# A nanobody against a MIP18 family-like domain

A phenylalanine ends the target chain, offering a binder both an aromatic ring and backbone groups for hydrogen bonding. The target was a MIP18 family-like domain-containing protein from Chloroflexota, possibly one domain of a larger chain, and the binder was a 125-residue nanobody. Every complex described here was modelled, so structures and binding outcomes alike are predictions, not measurements.

Target sequence: MEQVKTEDGLREALRAVIDPEIGMNVVELGLIRGIEIEPDRGHIIMIMTTPFCPYAPALLEQSRRTSQEYLGVPTTIEMGLEMWDPSMMEEGAADDWGLF

Starting nanobody: EVQLVESGGGLVQPGGSLRLSCAASGFTFSSGRMAWFRQAPGKEREGVSGIILVIGFAYYADSVKGRFTISSDNAKNTVYLQMNSLRPEDTAVYYCARREPSPSRRTGEEAWDYWGKGTLVTVSS

In silico complex, binder last:
């Protein structure tokens, strides 16, 4: 049976991508703001935790490549316009993370 | 070279307050994480509070939430732990620790790259 590619599955794949400044994955940080999956293309909208982050090009490209590997079709990415806020993190993400 | 120097420990009565300081040098202060750990005699070292410097995000162990506050002063390269409503069980050596930015997942004490020598806090009548 052919595996169906889903938004949830894409988010799971993207958990491998770590924001190096924070040490958390881009999904639990809430950086993935939009996902569009079509039969022949994918598109991702992603933000950064700080304005003008010097790691942004590398993090965006890593996220694009990881998404393309999961989807199996040409995938693009763009930086979203939202200002990141800690409330965008997944519920419980900060409770036990890096406590130690 | 990274160096972390704690200060501010001492003897205080239950219900009292202390402010610990950790003077840091040898790295970009706005990067990575800083944290306070503590170790009471005969117990394992445990995390108390941490801060993700780039976003100013603070987090706390359940046992200290509402009583302790972590903060930073970038101009002084210093992290603070304000400890209020102190209890005898807060008696411990308190350590400042530094976690460098890393693209790899890391968990537990092994994720903390640098440690201070500690400062003693005694809470007793």
């Amino acid at each position: 049976m052919e595996q169906v590619k889903t938004e949830d599955g894409l988010r799971e794949a993207l958990r491998a991508v770590i924001d190096p400044e924070i040490g958390m994955n881009v999904v639990e940080l809430g950086l993935i703001r939009g996902i569009e999956i079509e039969p022949d293309r994918g598109h991702i909208i992603m933000i950064m935790t700080t304005p003008f982050c010097p790691y942004a090009p590398a993090l965006l490209e890593q996220s694009r490549r990881t998404s393309q590997e999961y989807l199996g079709v040409p995938t693009t990415i763009e930086m979203g316009l939202e200002m990141w806020d800690p409330s965008m993190m997944e519920e419980g993400a900060a409770d036990d993370w890096g406590l130690f | 070279e990274v160096q972390l120097v704690e200060s501010g420990g001492g003897l205080v009565q239950p219900g009292g307050s202390l402010r610990l300081s950790c003077a840091a040098s040898g790295f970009t202060f706005s990067s990575g994480r800083m944290a306070w750990f503590r170790q009471a005699p005969g117990k394992e070292r445990e995390g108390v509070s941490g801060i993700i410097l780039v976003i100013g995000f603070a987090y706390y162990a359940d046992s200290v939430k509402g009583r302790f506050t972590i903060s930073s002063d970038n101009a002084k390269n210093t992290v603070y732990l304000q400890m209020n409503s102190l209890r005898p069980e807060d008696t411990a050596v308190y350590y400042c620790a530094r976690r460098e930015p890393s693209p790899s997942r890391r968990t537990g004490e092994e994720a903390w790259d640098y440690w201070g020598k500690g400062t003693l806090v005694t809470v007793s009548s």

Numbering runs sequentially along each chain, with no antibody scheme. The starting nanobody mainly gripped the target's I18–I22 loop and its W97–F100 tail. A script chose the replacements, and each mutant was built on and compared with the working design, the best one so far.

## The loop around target P20 and E21

S102T altered a CDR3 serine whose backbone hydrogen-bonded to that of target P20. Predicted affinity decreased, and the serine stayed. The mutant had no reliable pose to inspect, but threonine's branch near the main chain may have disfavored the shape needed for that bond.

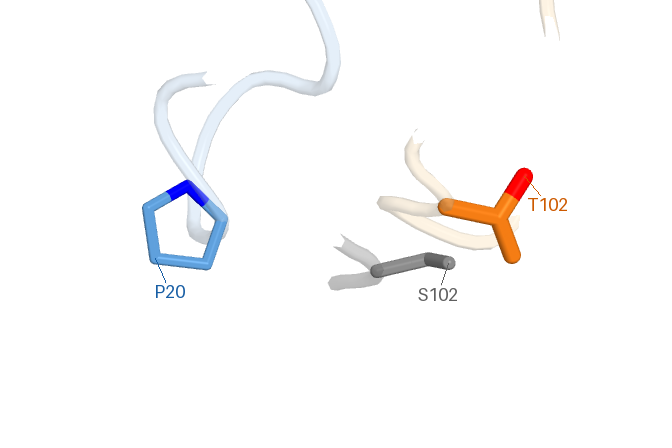
S102T near target P20, with the old side chain gray, the new one orange and target residues blue. The close-ups each come from a single predicted structure, whose polar contacts are dashed; the discussion ignores those that don't recur across predictions.

Next door, P101T replaced a proline that rested against target P20. This mutant ranked worse and was dropped. Its placement was also uncertain, perhaps because proline had both stiffened CDR3 and supplied a nonpolar surface.

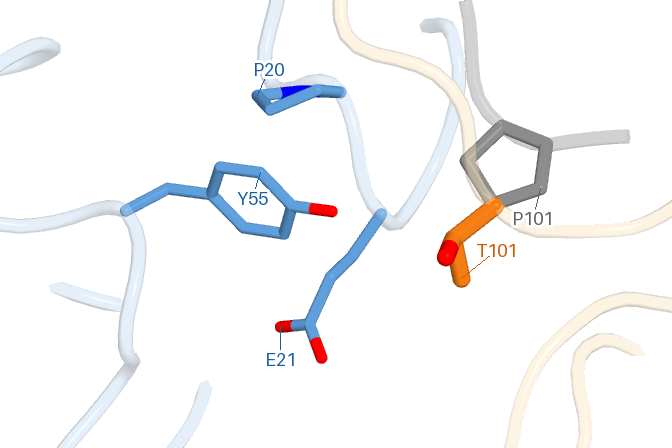
P101T with target P20, E21 and Y55.

S30R changed a CDR1 serine that had no consistent contact with the target. Predicted affinity increased greatly, and the mutant became the working design. The arginine formed a salt bridge with target E21, lay against E21 and P54, and hydrogen-bonded to T50. Its reach and positive charge probably suited this acidic spot.

The nanobody also shifted. Its S31 met target E21, while G32 paired with the E21 backbone and Y59 bonded to the L99 backbone. In exchange, binder R33, S102 and R105 gave up their contacts with target I22, P20 and I18, respectively.

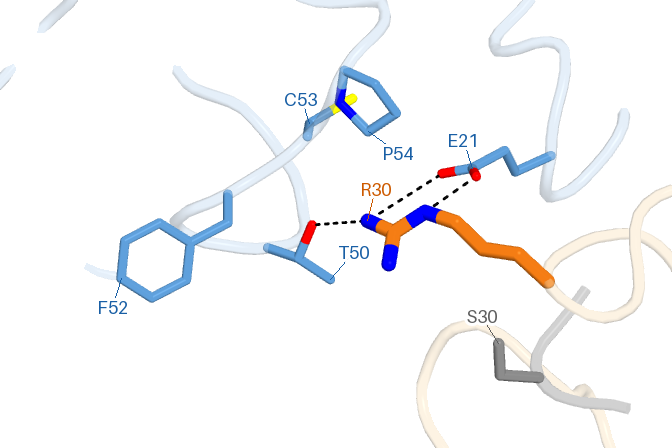
S30R with target E21, T50 and P54.

## The tail from target W97 to F100

F57L+P103S combined a replacement in CDR2, where F57 lay against target W97, with one in CDR3, where P103 grazed target I18 and G23. The modelled interface was essentially unchanged, and neither was kept. Leucine touched target P86 instead, and serine found no steady partner. Binder R33 and Y59 moved against W97, possibly making up for the missing ring. Y59 lost its bond to target L99, and R106 took over a salt bridge to target E28 from R105.

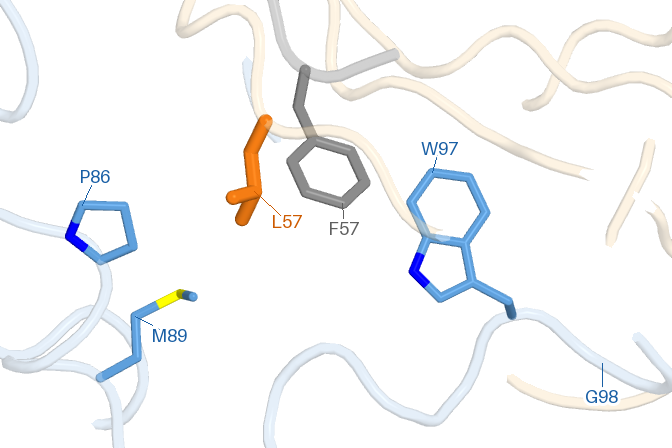
F57L with target P86, M89 and W97.

Y59W+W112Y exchanged two aromatics. Binder Y59 had covered target G98 and F100 and bonded to the L99 backbone, while W112 only brushed F100. The pair was computed to be favorable and joined the working design. W59 covered the same residues without the hydrogen bond, and Y112 remained a light contact. Elsewhere, binder P101 gained contact with target E21, and T107 with L99. The broader ring at 59 may have fitted the tail better, but neither replacement can be credited alone.

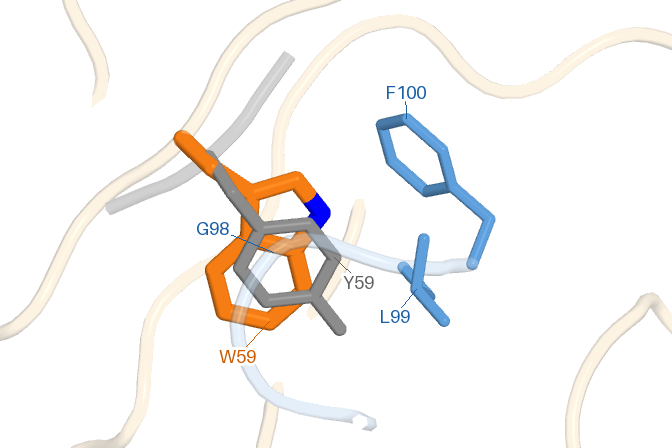
Y59W with target G98, L99 and F100.

R30H+W59Y replaced the arginine that bridged to target E21 and touched P54, along with the tryptophan over G98 and F100. The modelled interface deteriorated sharply, so both were rejected. Tyrosine still covered its patch, but histidine hardly reached E21. Losing the salt bridge to a shorter, mostly uncharged side chain was a plausible cause, although position 59 may have contributed.

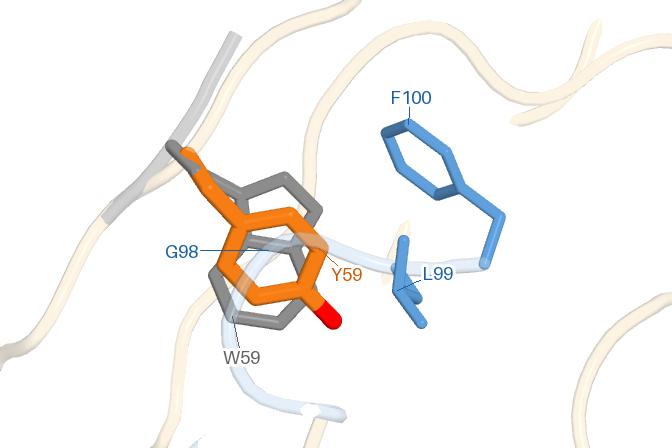
W59Y with target G98, L99 and F100.

G108E added a side chain where the CDR3 backbone hydrogen-bonded to that of target F100. The mutant was expected to be a weaker binder and was set aside. The bond survived, so the contacts did not explain the loss. An extra negative charge near this acidic tail may have been unwelcome.

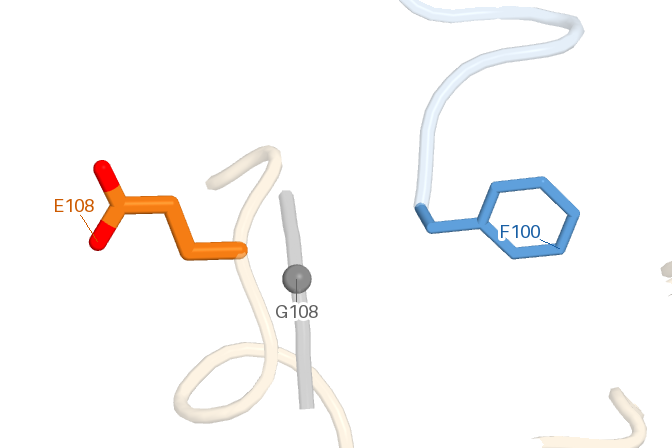
G108E beside target F100.

## Binder CDR1 and CDR2 across the loop and tail

G32D replaced the glycine whose backbone paired with that of target E21. Predicted affinity fell steeply, and glycine was retained. No dependable pose emerged. Aspartate would have brought both bulk and a like charge to a close approach with E21.

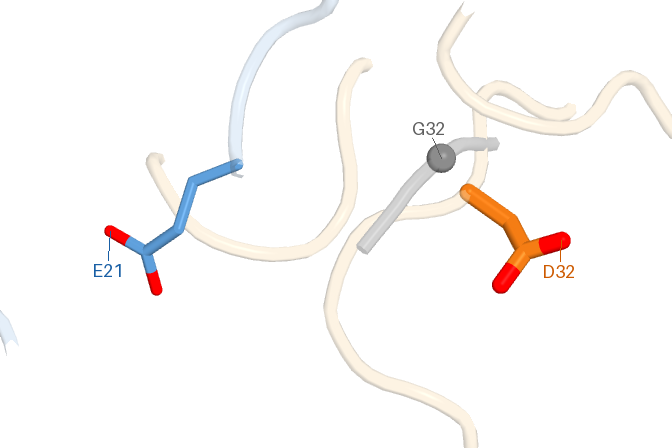
G32D beside target E21.

W59V shrank the side chain lying over target G98 and F100. It ranked worse and was not kept. Valine only grazed target L99, and the pose shifted. Binder F37 slid from target F100 to L99, I55 left W97 and joined I52 against I22, and R105 lost a bond to the G92 backbone. A broad ring at 59 seemed to help hold the tail in place.

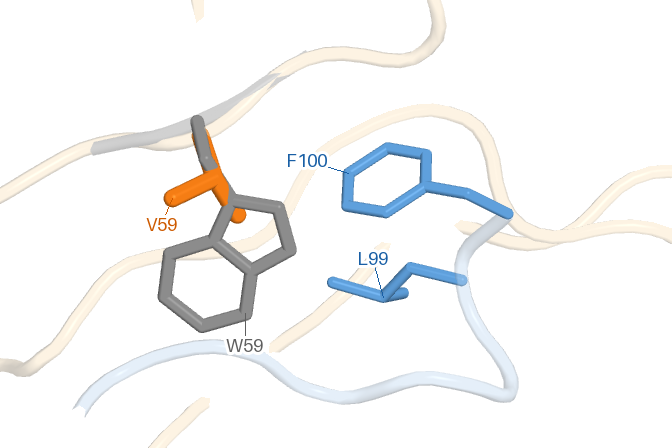
W59V with target L99 and F100, the old binder laid onto the new pose.

I55L+F57Y made two conservative replacements, at an isoleucine touching target W84 and W97 and a phenylalanine touching W97. Predicted affinity held steady, and the working design stayed as it was. Both kept those partners, and leucine also reached target I22. The patch apparently tolerated similar shapes so long as its hydrophobic cover remained.

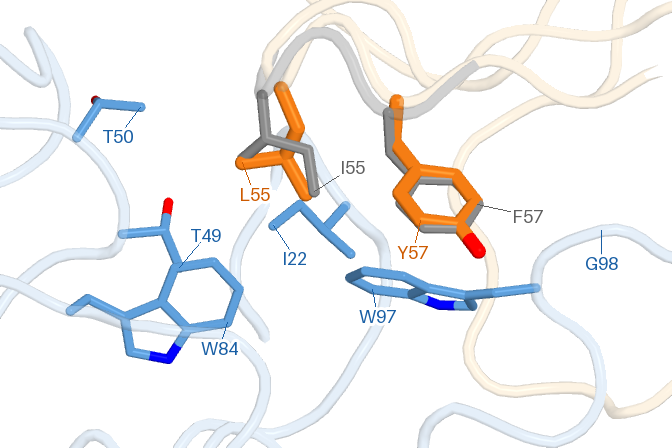
I55L+F57Y with target I22, W84 and W97.

G50N+F57D introduced polar side chains at a glycine that skimmed target F100 and at the ring against W97. The combination was computed to be highly unfavorable and was discarded. Its pose could not be assigned with confidence. Asparagine may have crowded F100, and aspartate would be a poor partner for a tryptophan face, but their effects could not be separated.

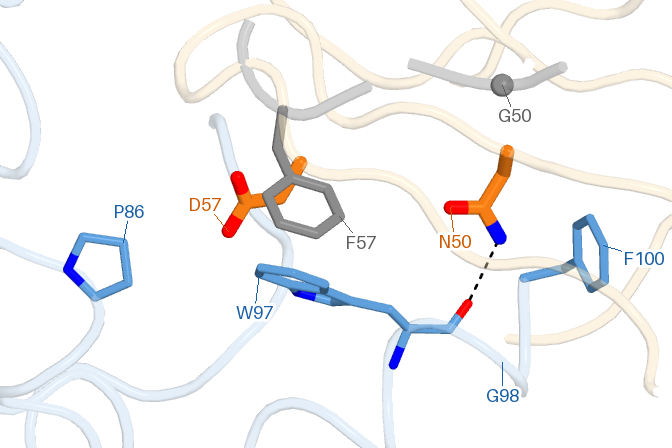
G50N+F57D with target W97, G98 and F100.

G32A+F57W enlarged the glycine paired with target E21 and the ring beside W97. The modelled interface deteriorated, and neither went forward. W57 touched target W97 and G98, and binder W59 and P101 picked up contacts with G98 and I22. However, A32 lost the backbone bond, R30 no longer lay against E21, and binder R33 and R99 lost salt bridges to target D96. Together with G32D, this suggested little room at 32, though W57 could have shared the blame.

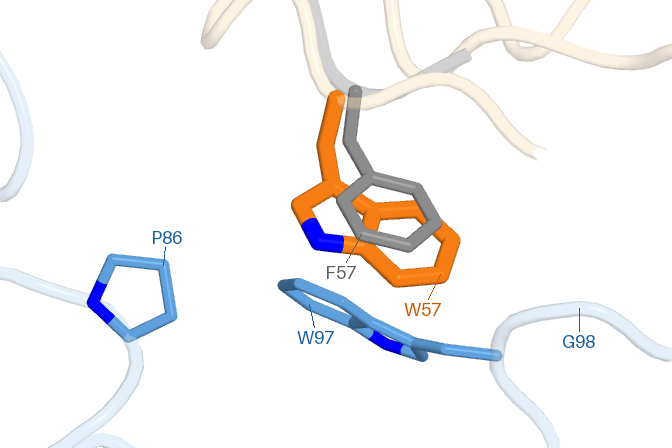
F57W with target P86, W97 and G98.

## Around target E21 to G23

S102N returned to the CDR3 serine, which by now only brushed target I22 and G23. The mutant ranked about the same and was not adopted. Asparagine made faint contact with G23 alone. With its bond to target P20 already gone, this position probably contributed little.

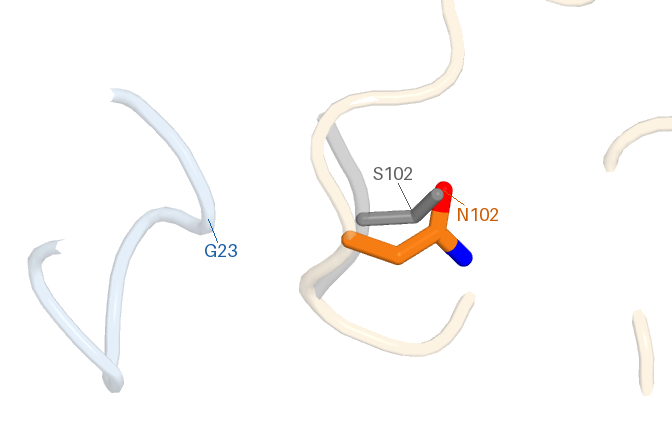
S102N beside target G23.

R30Y put an aromatic ring in place of the arginine that bridged to target E21 and touched P54. Predicted affinity decreased, so arginine stayed. Tyrosine still lay against E21 but offered no salt bridge and missed P54. As with histidine, a ring seemed a poor substitute for a long, positive side chain.

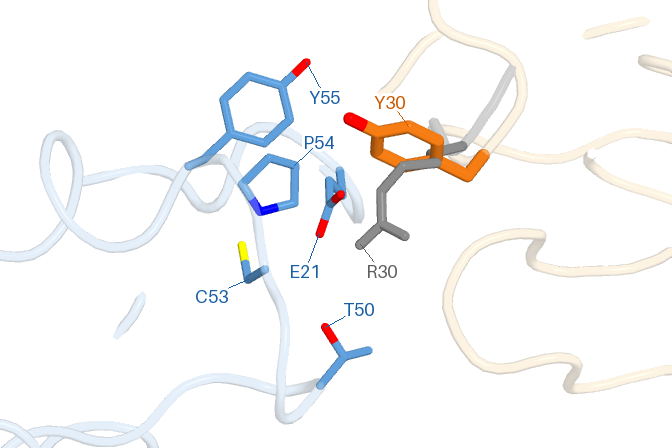
R30Y with target E21, T50 and P54.

I52G removed a CDR2 side chain that pressed on target W97. The mutant was expected to be a much weaker binder and was rejected. Glycine barely met target E21, and the nanobody shifted. Binder R33 and V54 formed new bonds to the target loop, but R30 and S31 lost their hold on E21, including the salt bridge. The isoleucine's bulk had likely supported the whole pose.

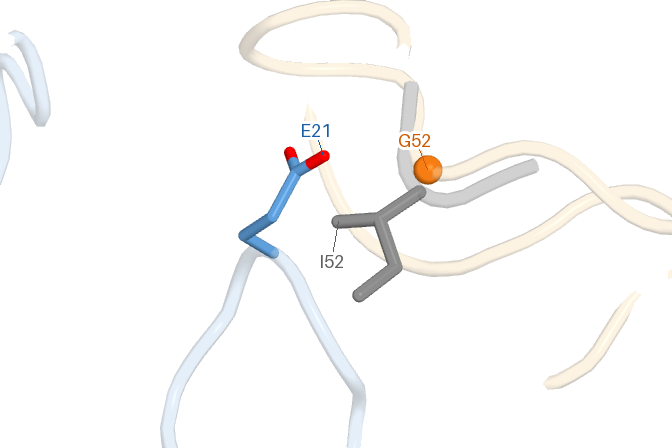
I52G with target E21, the old binder laid onto the new pose.

## Binder CDR3 and its target neighbors

R105K replaced an arginine that bridged to target E28, bonded to the G92 backbone and touched A93. The modelled interface improved, and lysine entered the working design. It kept the salt bridge and bonded to the A93 backbone instead. The backbone bond from binder G108 moved from target F100 to L99, while Y112 gained a bond to the F100 backbone. Lysine's smaller charged tip may have let CDR3 settle more closely along the tail.

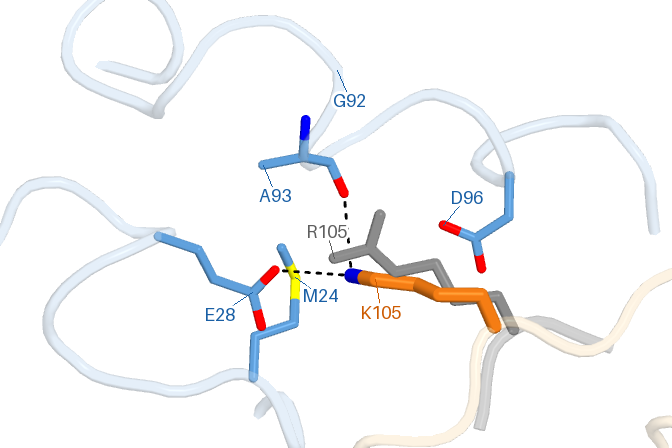
R105K with target E28, G92 and A93.

P101R replaced the proline that now rested on both target P20 and E21. It ranked far worse and was dropped, with no trustworthy pose. A positive charge near E21 was evidently not enough. As with threonine, losing proline's compact, rigid ring was the likely cost.

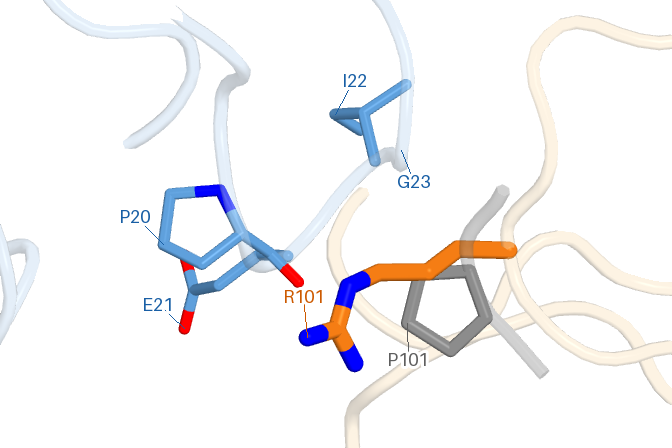
P101R with target P20, E21 and I22.

R106G removed an arginine that only just touched target D96. This was computed to be unfavorable, and R106 remained. Glycine made no lasting contact, binder K105 lost its links to target E28 and A93, and Y112 lost its bond to F100. The added flexibility may have unsettled CDR3, showing how a residue with little direct contact can support its neighbors.

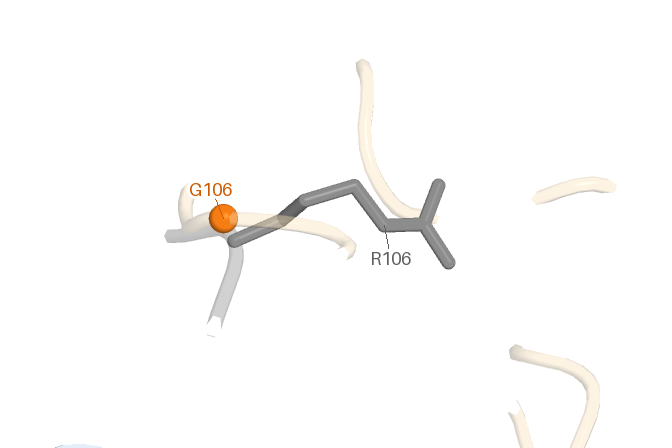
R106G, with no target residue close enough to be drawn.

## The face of target W97

F57L, this time alone, replaced the ring against target W97. Predicted affinity decreased greatly, and phenylalanine was kept. Leucine again turned to target P86, but now the pose shifted. Binder R33 moved onto W97, I55 left it and joined I52 against target I22, and R33 and R99 lost their salt bridges to D96. The earlier, neutral mutant had also carried P103S and still had Y59, W112 and R105, so tolerance of leucine apparently depended on the surrounding sequence.

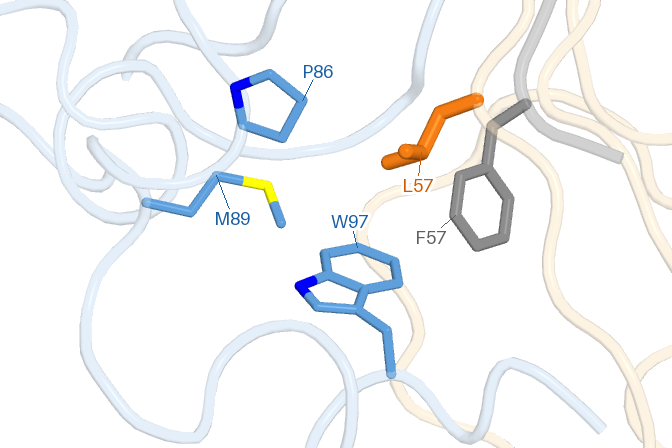
F57L with target P86, M89 and W97.

## What this target wants from a binder

The best design overall carried S30R+Y59W+R105K+W112Y. It had a confidently modelled interface and was expected to be a much stronger binder than the starting nanobody.

Final nanobody: EVQLVESGGGLVQPGGSLRLSCAASGFTFRSGRMAWFRQAPGKEREGVSGIILVIGFAWYADSVKGRFTISSDNAKNTVYLQMNSLRPEDTAVYYCARREPSPSKRTGEEAYDYWGKGTLVTVSS

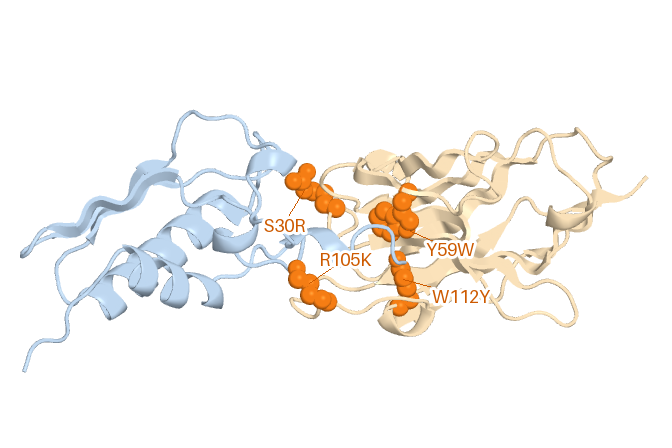
The whole final complex, with the target pale blue, the binder pale orange and side chains that differ from the start as orange spheres.

The predictions favor positive side chains placed against the target's acids: binder R30 at E21, R33 and R99 at D96, and K105 at E28, where lysine outranked arginine. Along the target's E21 loop, they favor glycine at binder position 32 for a close backbone approach and proline at 101 for a rigid contact.

The target's aromatic residues call for hydrophobic cover. Binder I52, isoleucine or leucine at 55, and phenylalanine or tyrosine at 57 served target W97, while F37, W59 and Y112 met F100. Binder G108 and Y112 held the tail's backbone.

The predictions argue against acidic replacements at binder positions 32 and 108, uncharged rings at 30, smaller side chains at 52 and 59, and glycine at 106. Giving up the ring at 57 is also risky, even for another hydrophobic residue.